The binder covers a patch of the damage-inducible protein DinB where helices meet loops, and aromatic, polar and charged side chains lie close together. The binder is a nanobody, whose three variable loops are CDR1, CDR2 and CDR3, and numbering runs sequentially along each chain.

Target: MSDPTLLFEAFHRNARVNAFLLDELTDADLARSDGQGGMTVAQLLSHMGASRGGWLQEMSPAFAASALALTGGESIWGWHTADRATLGAMLSAGDEAALQAVQAHLDSGEPFADPRGVDTFASHPAHFLLYMIVHDANHRGQIVALLRQSGASPERLDRLEQQWDLWRK

Starting nanobody: EVQLQESGGGLVQAGGSLRLSCAASGRTSSILSMGWFRQAPGKEREFVAEIYLSSGRTYYADSVKGRFTISRDNAKNTVYLQMNSLKPEDTAVYYCAADDGFDGWPDYWGQGTQVTVSS

Co-folded model of the target and the binder:
Amino acid sequence: MSDPTLLFEAFHRNARVNAFLLDELTDADLARSDGQGGMTVAQLLSHMGASRGGWLQEMSPAFAASALALTGGESIWGWHTADRATLGAMLSAGDEAALQAVQAHLDSGEPFADPRGVDTFASHPAHFLLYMIVHDANHRGQIVALLRQSGASPERLDRLEQQWDLWRK
Amino acid sequence: EVQLQESGGGLVQAGGSLRLSCAASGRTSSILSMGWFRQAPGKEREFVAEIYLSSGRTYYADSVKGRFTISRDNAKNTVYLQMNSLKPEDTAVYYCAADDGFDGWPDYWGQGTQVTVSS
Repeated sequence: MSDPTLLFEAFHRNARVNAFLLDELTDADLARSDGQGGMTVAQLLSHMGASRGGWLQEMSPAFAASALALTGGESIWGWHTADRATLGAMLSAGDEAALQAVQAHLDSGEPFADPRGVDTFASHPAHFLLYMIVHDANHRGQIVALLRQSGASPERLDRLEQQWDLWRK
Repeated sequence: EVQLQESGGGLVQAGGSLRLSCAASGRTSSILSMGWFRQAPGKEREFVAEIYLSSGRTYYADSVKGRFTISRDNAKNTVYLQMNSLKPEDTAVYYCAADDGFDGWPDYWGQGTQVTVSS
């Protein structure tokens, strides 16, 4: 049986990269968008933070409540925030819930719920962690692009690239 | 790819009803939730309702709770928005939206259908 230890470690590194990015953003950065109807940086971060709970409420509802507590019962489509403390708390709560759900299902052998048969997470719960890493990386790329479009200095962009040390070291 | 086609918009007097439909085509097996946003002139697009296709779980904006009902027909890849007790404030372009990843923001959008509620 495969040992998912390296994947759990990668997920924790991903969490540190998200925290690093949030710390580097200013309030002005959080308001930036493409000016073409796309999400603001704050909306992208809200989306990253809420997506774990969005998946869990369908795949393994027992683990979803803590991930979504800060939405106050709103649809994640209708919920977002520019408050840094709330963004950080959503990311952290979502990551904790995802780790706990995956560990519980690996321990029990119970698959994630998937009554429509639309994903691979049902039989491979650890794939959900990898999916979230890829999902976050995609949105982190969008955020950096928005900062560049908005005129972020080369020094700021270089500092943001230091996120790779969190993966390698 | 996924395409969304709205229908059912129109002009109606205050207190009246309309039913919007949104049919999804293309890679519909990947769609996890569908729903509606609306945009009035000079305002930002706002959430109206969402339904999760597997569980049937629904969400509504406070402004429409009790008056609007979202429903689904998975066999037809279609969702409906029944809008009752319509008010002039409900006048907007209504957009169907769909999400294939529980991303917190819809991945796919329709072209919109106009709803106009006269007083």

The target's helices contribute His47, Trp55, Gln57 and Glu58, while its loops supply Met39, Arg116 and the stretch from Gly73 to Gly78, including Trp77. All structures and binding effects here are computational judgments of a predicted interface, not measurements. Each round alters the reference, the best design so far, and is compared with it.

## Round 1: positions 35 and 59

Gly35Met in CDR1 and Tyr59Leu in CDR2 together give a predicted loss. Met35 presses against the target's Trp77, but the binder's Phe37 and Ala97 lose contact with that ring, suggesting crowding. Leu59 still meets the target's Ser75, yet gives up tyrosine's hydrogen bond to Gln57 and its contact with Glu74. Either change could be responsible.

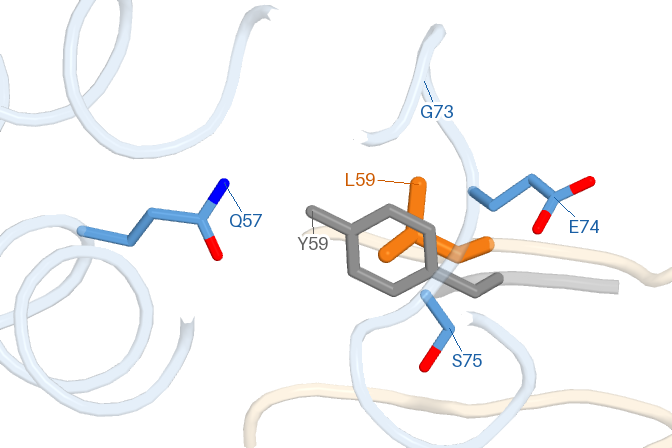
Tyr59Leu near the target's Gln57, Glu74 and Ser75, with the old side chain gray, the new one orange and target residues blue. Throughout, dashed lines are the polar contacts of just the one model drawn; a bond that most other predictions lack is treated as absent in the text.

## Round 2: positions 52 and 59

With Tyr52Arg and Tyr59Leu, both in CDR2, computed binding goes down. Arg52 keeps a hydrogen bond to the target's Gln57, adds one to the Gly54 backbone and forms a salt bridge with Glu58. Against that, Leu59 sheds the same contacts as before, and CDR3 loses hydrogen bonds to the target's Trp55 and Trp77. Leucine appears in both losses, making it a suspect.

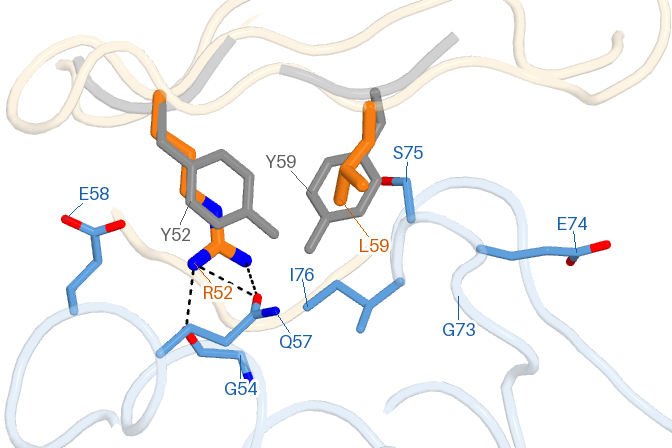
Tyr52Arg and Tyr59Leu beside the target's Gln57, Glu58, Glu74 and Ser75.

## Round 3: positions 101 and 104

Gly101Asn and Gly104Leu, both in CDR3, are computed to be favorable, and this design becomes the reference. The glycines had made backbone hydrogen bonds to the target's Trp55 and His47, respectively. Asn101 now only grazes Trp55, while Leu104 rests against the target's Met39 and Gln43. Burying a hydrophobic side chain may outweigh the lost bonds, though the pair cannot be separated.

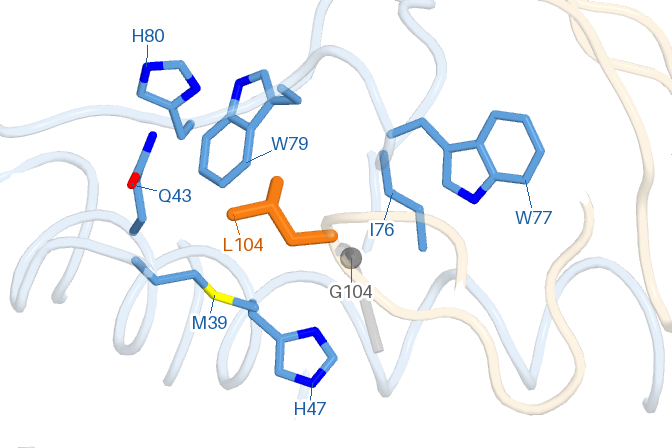
Gly104Leu near the target's Met39, Gln43 and His47.

## Round 4: positions 59 and 103

Predicted affinity is lower with Tyr59Trp and, in CDR3, Asp103Ser. Trp59 stays against the target's Glu74 and Ser75 but hydrogen-bonds to the Gly73 backbone instead of Gln57. Ser103 scarcely reaches the target's His47, where aspartate had rested. Other CDR2 contacts with Gln57 and Glu58 also disappear, so the larger ring may be displacing its loop.

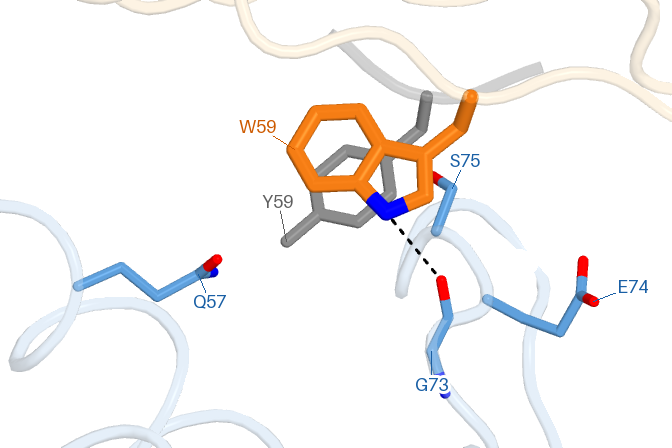
Tyr59Trp beside the target's Gln57, Gly73, Glu74 and Ser75.

## Round 5: positions 29 and 103

Ser29Ala in CDR1 and Asp103Gln leave computed binding about level, so the reference stays. Residue 29 only brushes the target's Arg116 in either form. Gln103 engages the target's His47 through a backbone hydrogen bond, which suggests that a negative charge is not essential here.

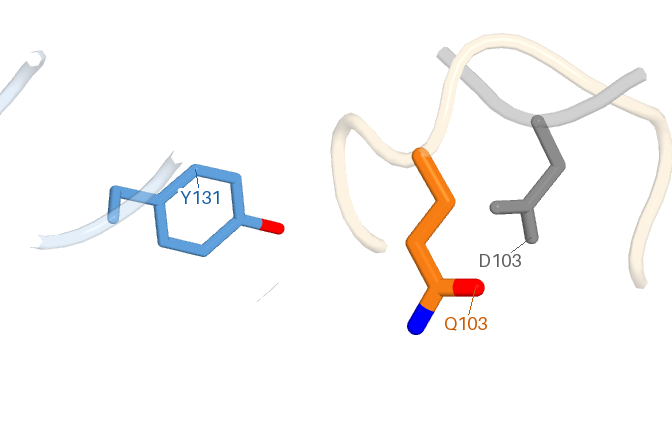
Asp103Gln with the target's Tyr131, the old binder laid onto the new pose.

## Round 6: positions 50 and 106

Glu50Asn in CDR2 and Pro106Phe in CDR3 bring a large predicted loss. The contacts do not explain it: Asn50 retains the hydrogen bond to the target's Ser75, and both new residues still lie against Trp77. Losing glutamate's charge or proline's restraint on the backbone could matter.

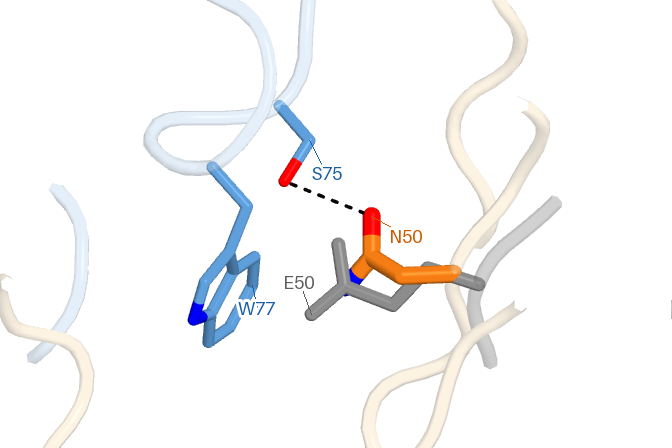
Glu50Asn beside the target's Ser75 and Trp77.

## Round 7: positions 59 and 106

Tyr59Val with Pro106Tyr is predicted to be severely damaging. The variant cannot be placed reliably on the target, so its contacts are unknown. In the reference, Tyr59 spans the target's Gln57 and Gly73 to Ser75, a reach valine probably lacks, and Pro106 sits against Trp77. Both aromatic replacements for that proline accompany large losses, hinting that bulk fits poorly there.

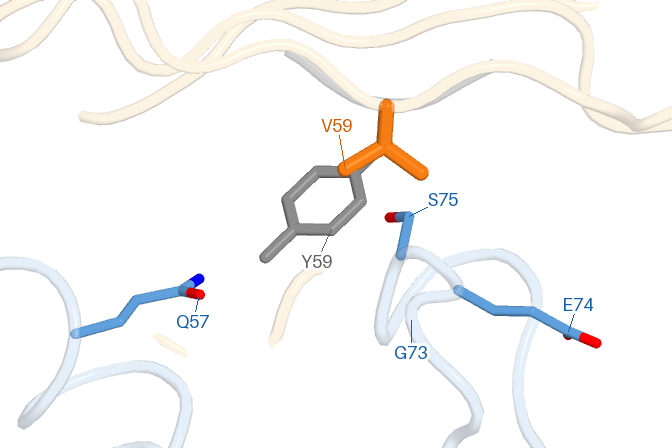
Tyr59Val, laid onto the earlier design's pose, near the target's Gln57, Glu74 and Ser75.

## Round 8: positions 30 and 102

Ser30Asp in CDR1 and Phe102Met in CDR3 make little predicted difference and are not kept. Despite its opposite charge, Asp30 only skims the target's Arg116, as serine did. Phe102 had lain against the target's Gly54, Trp55 and Glu58, whereas Met102 hydrogen-bonds to Tyr131 through its backbone. This part of CDR3 seems able to settle in different ways.

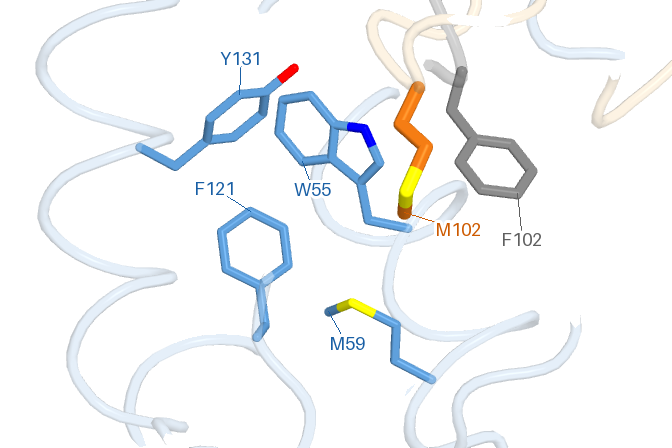
Phe102Met near the target's Trp55, Phe121 and Tyr131, the old binder laid onto the new pose.

## Round 9: positions 27 and 30

Computed binding is essentially unchanged by Arg27Lys and Ser30Ala in CDR1, and the reference stands. Neither arginine nor lysine at 27 holds a lasting contact with the target, and residue 30 remains at the fringe of the target's Arg116. These side chains probably contribute little.

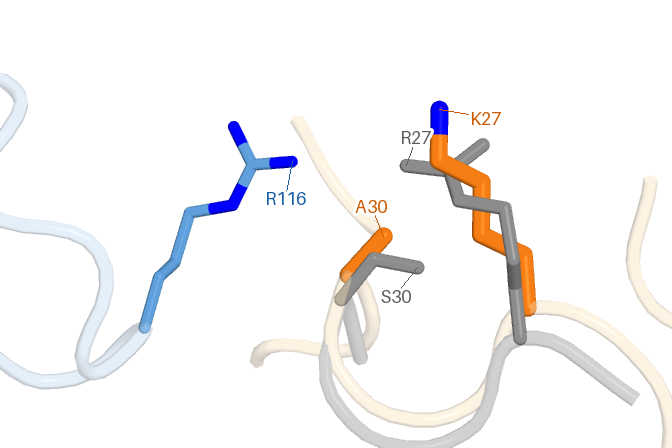
Arg27Lys and Ser30Ala with the target's Arg116.

## Round 10: positions 52 and 101

Tyr52Arg and Asn101Gly yield a predicted gain, and this design is the new reference. Arg52 preserves the hydrogen bond to the target's Gln57 and turns a simple contact with Glu58 into a salt bridge. Restored Gly101 regains its backbone hydrogen bond to the target's Trp55. Both are plausible contributors. Arg52 also appeared in the round 2 loss, which may therefore reflect its partner Leu59 or the different CDR3.

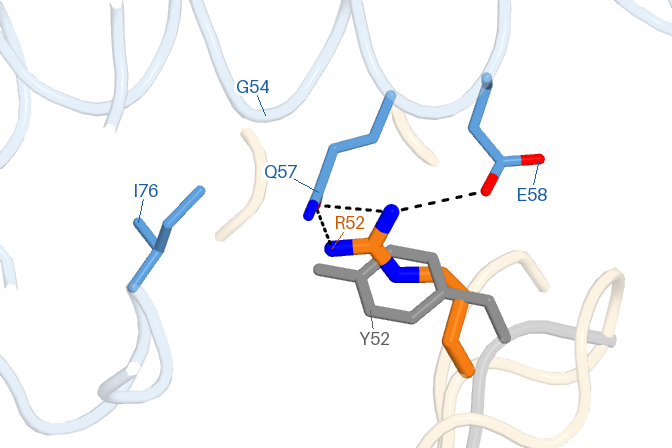
Tyr52Arg beside the target's Gly54, Gln57 and Glu58.

## Round 11: positions 100 and 104

Asp100Phe and Leu104Val, both in CDR3, are computed to be unfavorable. Asp100 only grazed the target's Arg116, and Phe100 finds no stable partner. In the current reference, Leu104 lies against the target's Ser51, Gly54 and Trp55. Val104 moves instead to His47 and Ile76, with a backbone hydrogen bond to Gly78. Leucine's longer reach may suit the helix better, though an unpartnered phenylalanine could also be costly.

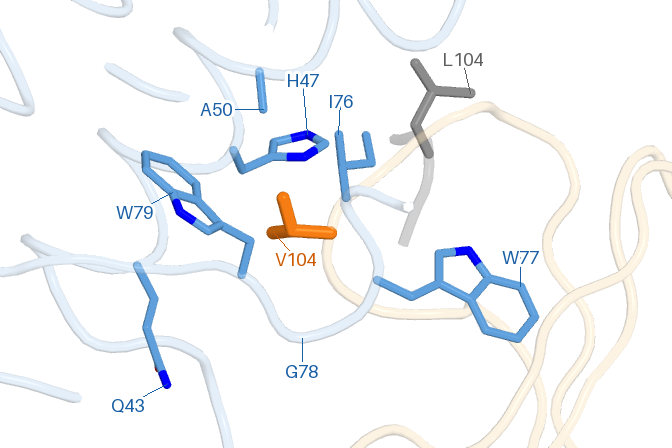
Leu104Val near the target's His47, Ile76 and Gly78, the old binder laid onto the new pose.

## Round 12: positions 35 and 57

Computed binding falls sharply with Gly35Tyr and, in CDR2, Arg57Leu. No dependable binding arrangement emerges. In the reference, Gly35 just reaches the target's Trp77, and the binder's Arg57 has only slight contact with the target's Gln57. Together with round 1, this suggests that a large side chain at 35 takes space the tryptophan needs.

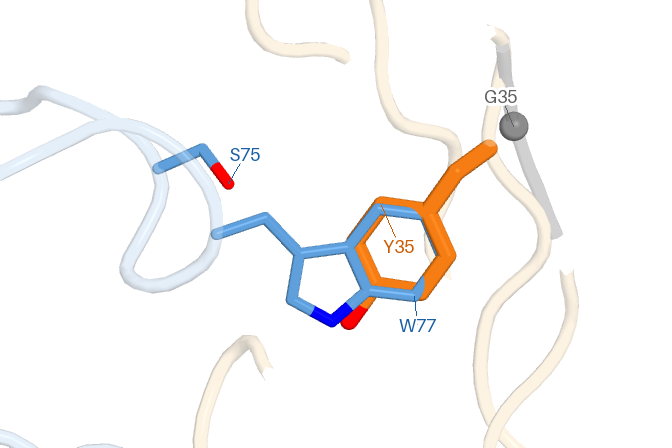
Gly35Tyr, laid onto the earlier design's pose, near the target's Ser75 and Trp77.

## Round 13: positions 32 and 107

Leu32Tyr in CDR1 and Asp107Asn in CDR3 are predicted to be tolerated, with no advantage over the reference. Tyr32 keeps leucine's contact with the target's Arg116 but not with Glu58, and residue 107 has no regular partner either way. The binder's Arg52 loses its salt bridge without an evident penalty, a caution against crediting that bridge alone for round 10.

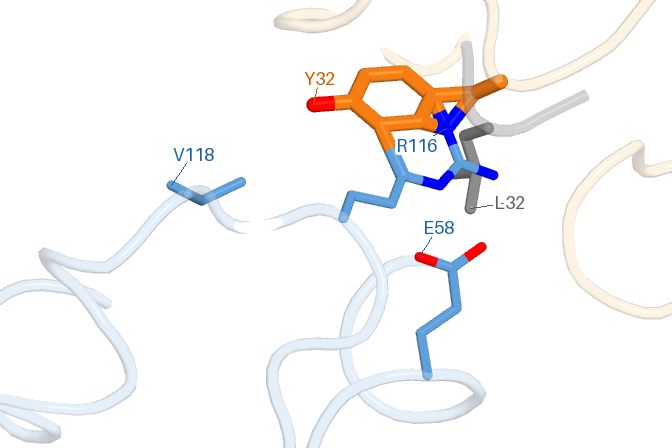
Leu32Tyr near the target's Glu58, Arg116 and Val118.

## Round 14: positions 31 and 59

Predicted affinity holds about steady with Ile31Pro in CDR1 and Tyr59Phe, and the reference is retained. Residue 31 stays marginal to the target's Arg116. Phe59 keeps contact with the target's Ser75, though not Glu74. Tyr59 no longer hydrogen-bonds to Gln57 in this reference, so its hydroxyl may matter less than a ring of this size.

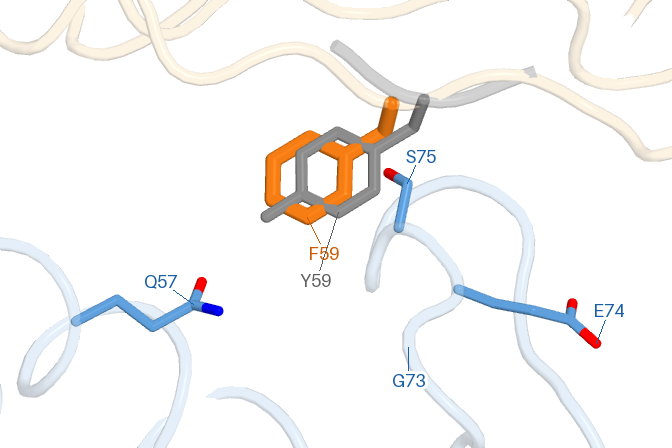
Tyr59Phe beside the target's Gln57, Glu74 and Ser75.

## Round 15: positions 32 and 57

Leu32Met and Arg57Pro are computed to be roughly neutral and are not adopted. Met32, similarly hydrophobic, reproduces leucine's contacts with the target's Glu58 and Arg116. Pro57 gives up only a faint contact with the target's Gln57. The arginine thus looks dispensable, which points toward Tyr35 as the likelier problem in round 12.

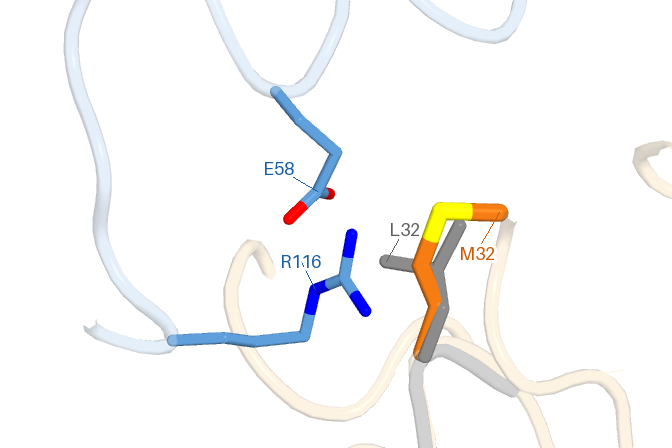
Leu32Met beside the target's Glu58 and Arg116.

## The resulting design

The best design is the one from round 10. It differs from the start only by Tyr52Arg and Gly104Leu, yet its predicted binding is far better and its interface is modelled with confidence.

Final nanobody: EVQLQESGGGLVQAGGSLRLSCAASGRTSSILSMGWFRQAPGKEREFVAEIRLSSGRTYYADSVKGRFTISRDNAKNTVYLQMNSLKPEDTAVYYCAADDGFDLWPDYWGQGTQVTVSS

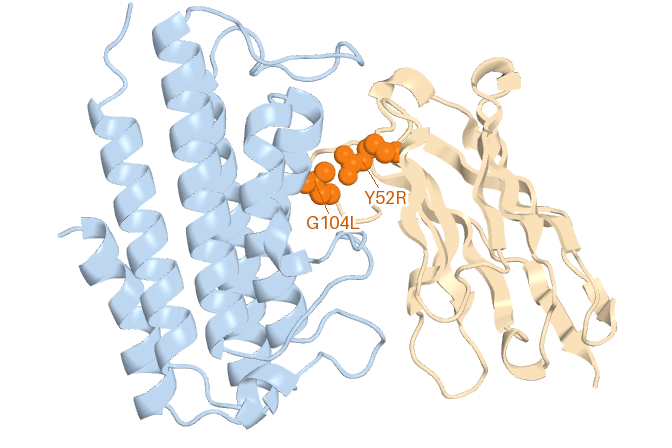
The whole final complex, with the target pale blue, the binder pale orange and side chains that differ from the start as orange spheres.

## What this target wants

Because changes came in pairs, preferences at single positions are inferences. The predictions favor a close fit around the target's Trp77, supplied by the binder's Ser33, Glu50, Ala97, Asp99, Trp105 and Pro106 and the framework residues Phe37 and Phe47. They favor keeping Gly35 and Pro106 compact, and retaining Glu50, which also hydrogen-bonds to the target's Ser75.

Along the helices, the favored design offers a long, positive side chain at 52 to the target's Gln57 and Glu58, and leucine at 104 to Ser51, Gly54 and Trp55. The binder's Gly101 bonds to Trp55 through its backbone, and its Asp103 hydrogen-bonds to the target's His47, His135 and His139, although glutamine was tolerated there in an earlier reference. Position 59 does best with tyrosine or phenylalanine against the target's Ser75.

Binder positions 27, 29 to 32, 102 and 107 accept the replacements tried without predicted benefit, as does 57 with proline. The predictions argue against bulk at 35 or 106, against leucine, valine or tryptophan at 59 and, more tentatively, against shortening the side chains at 50, 103 or 104.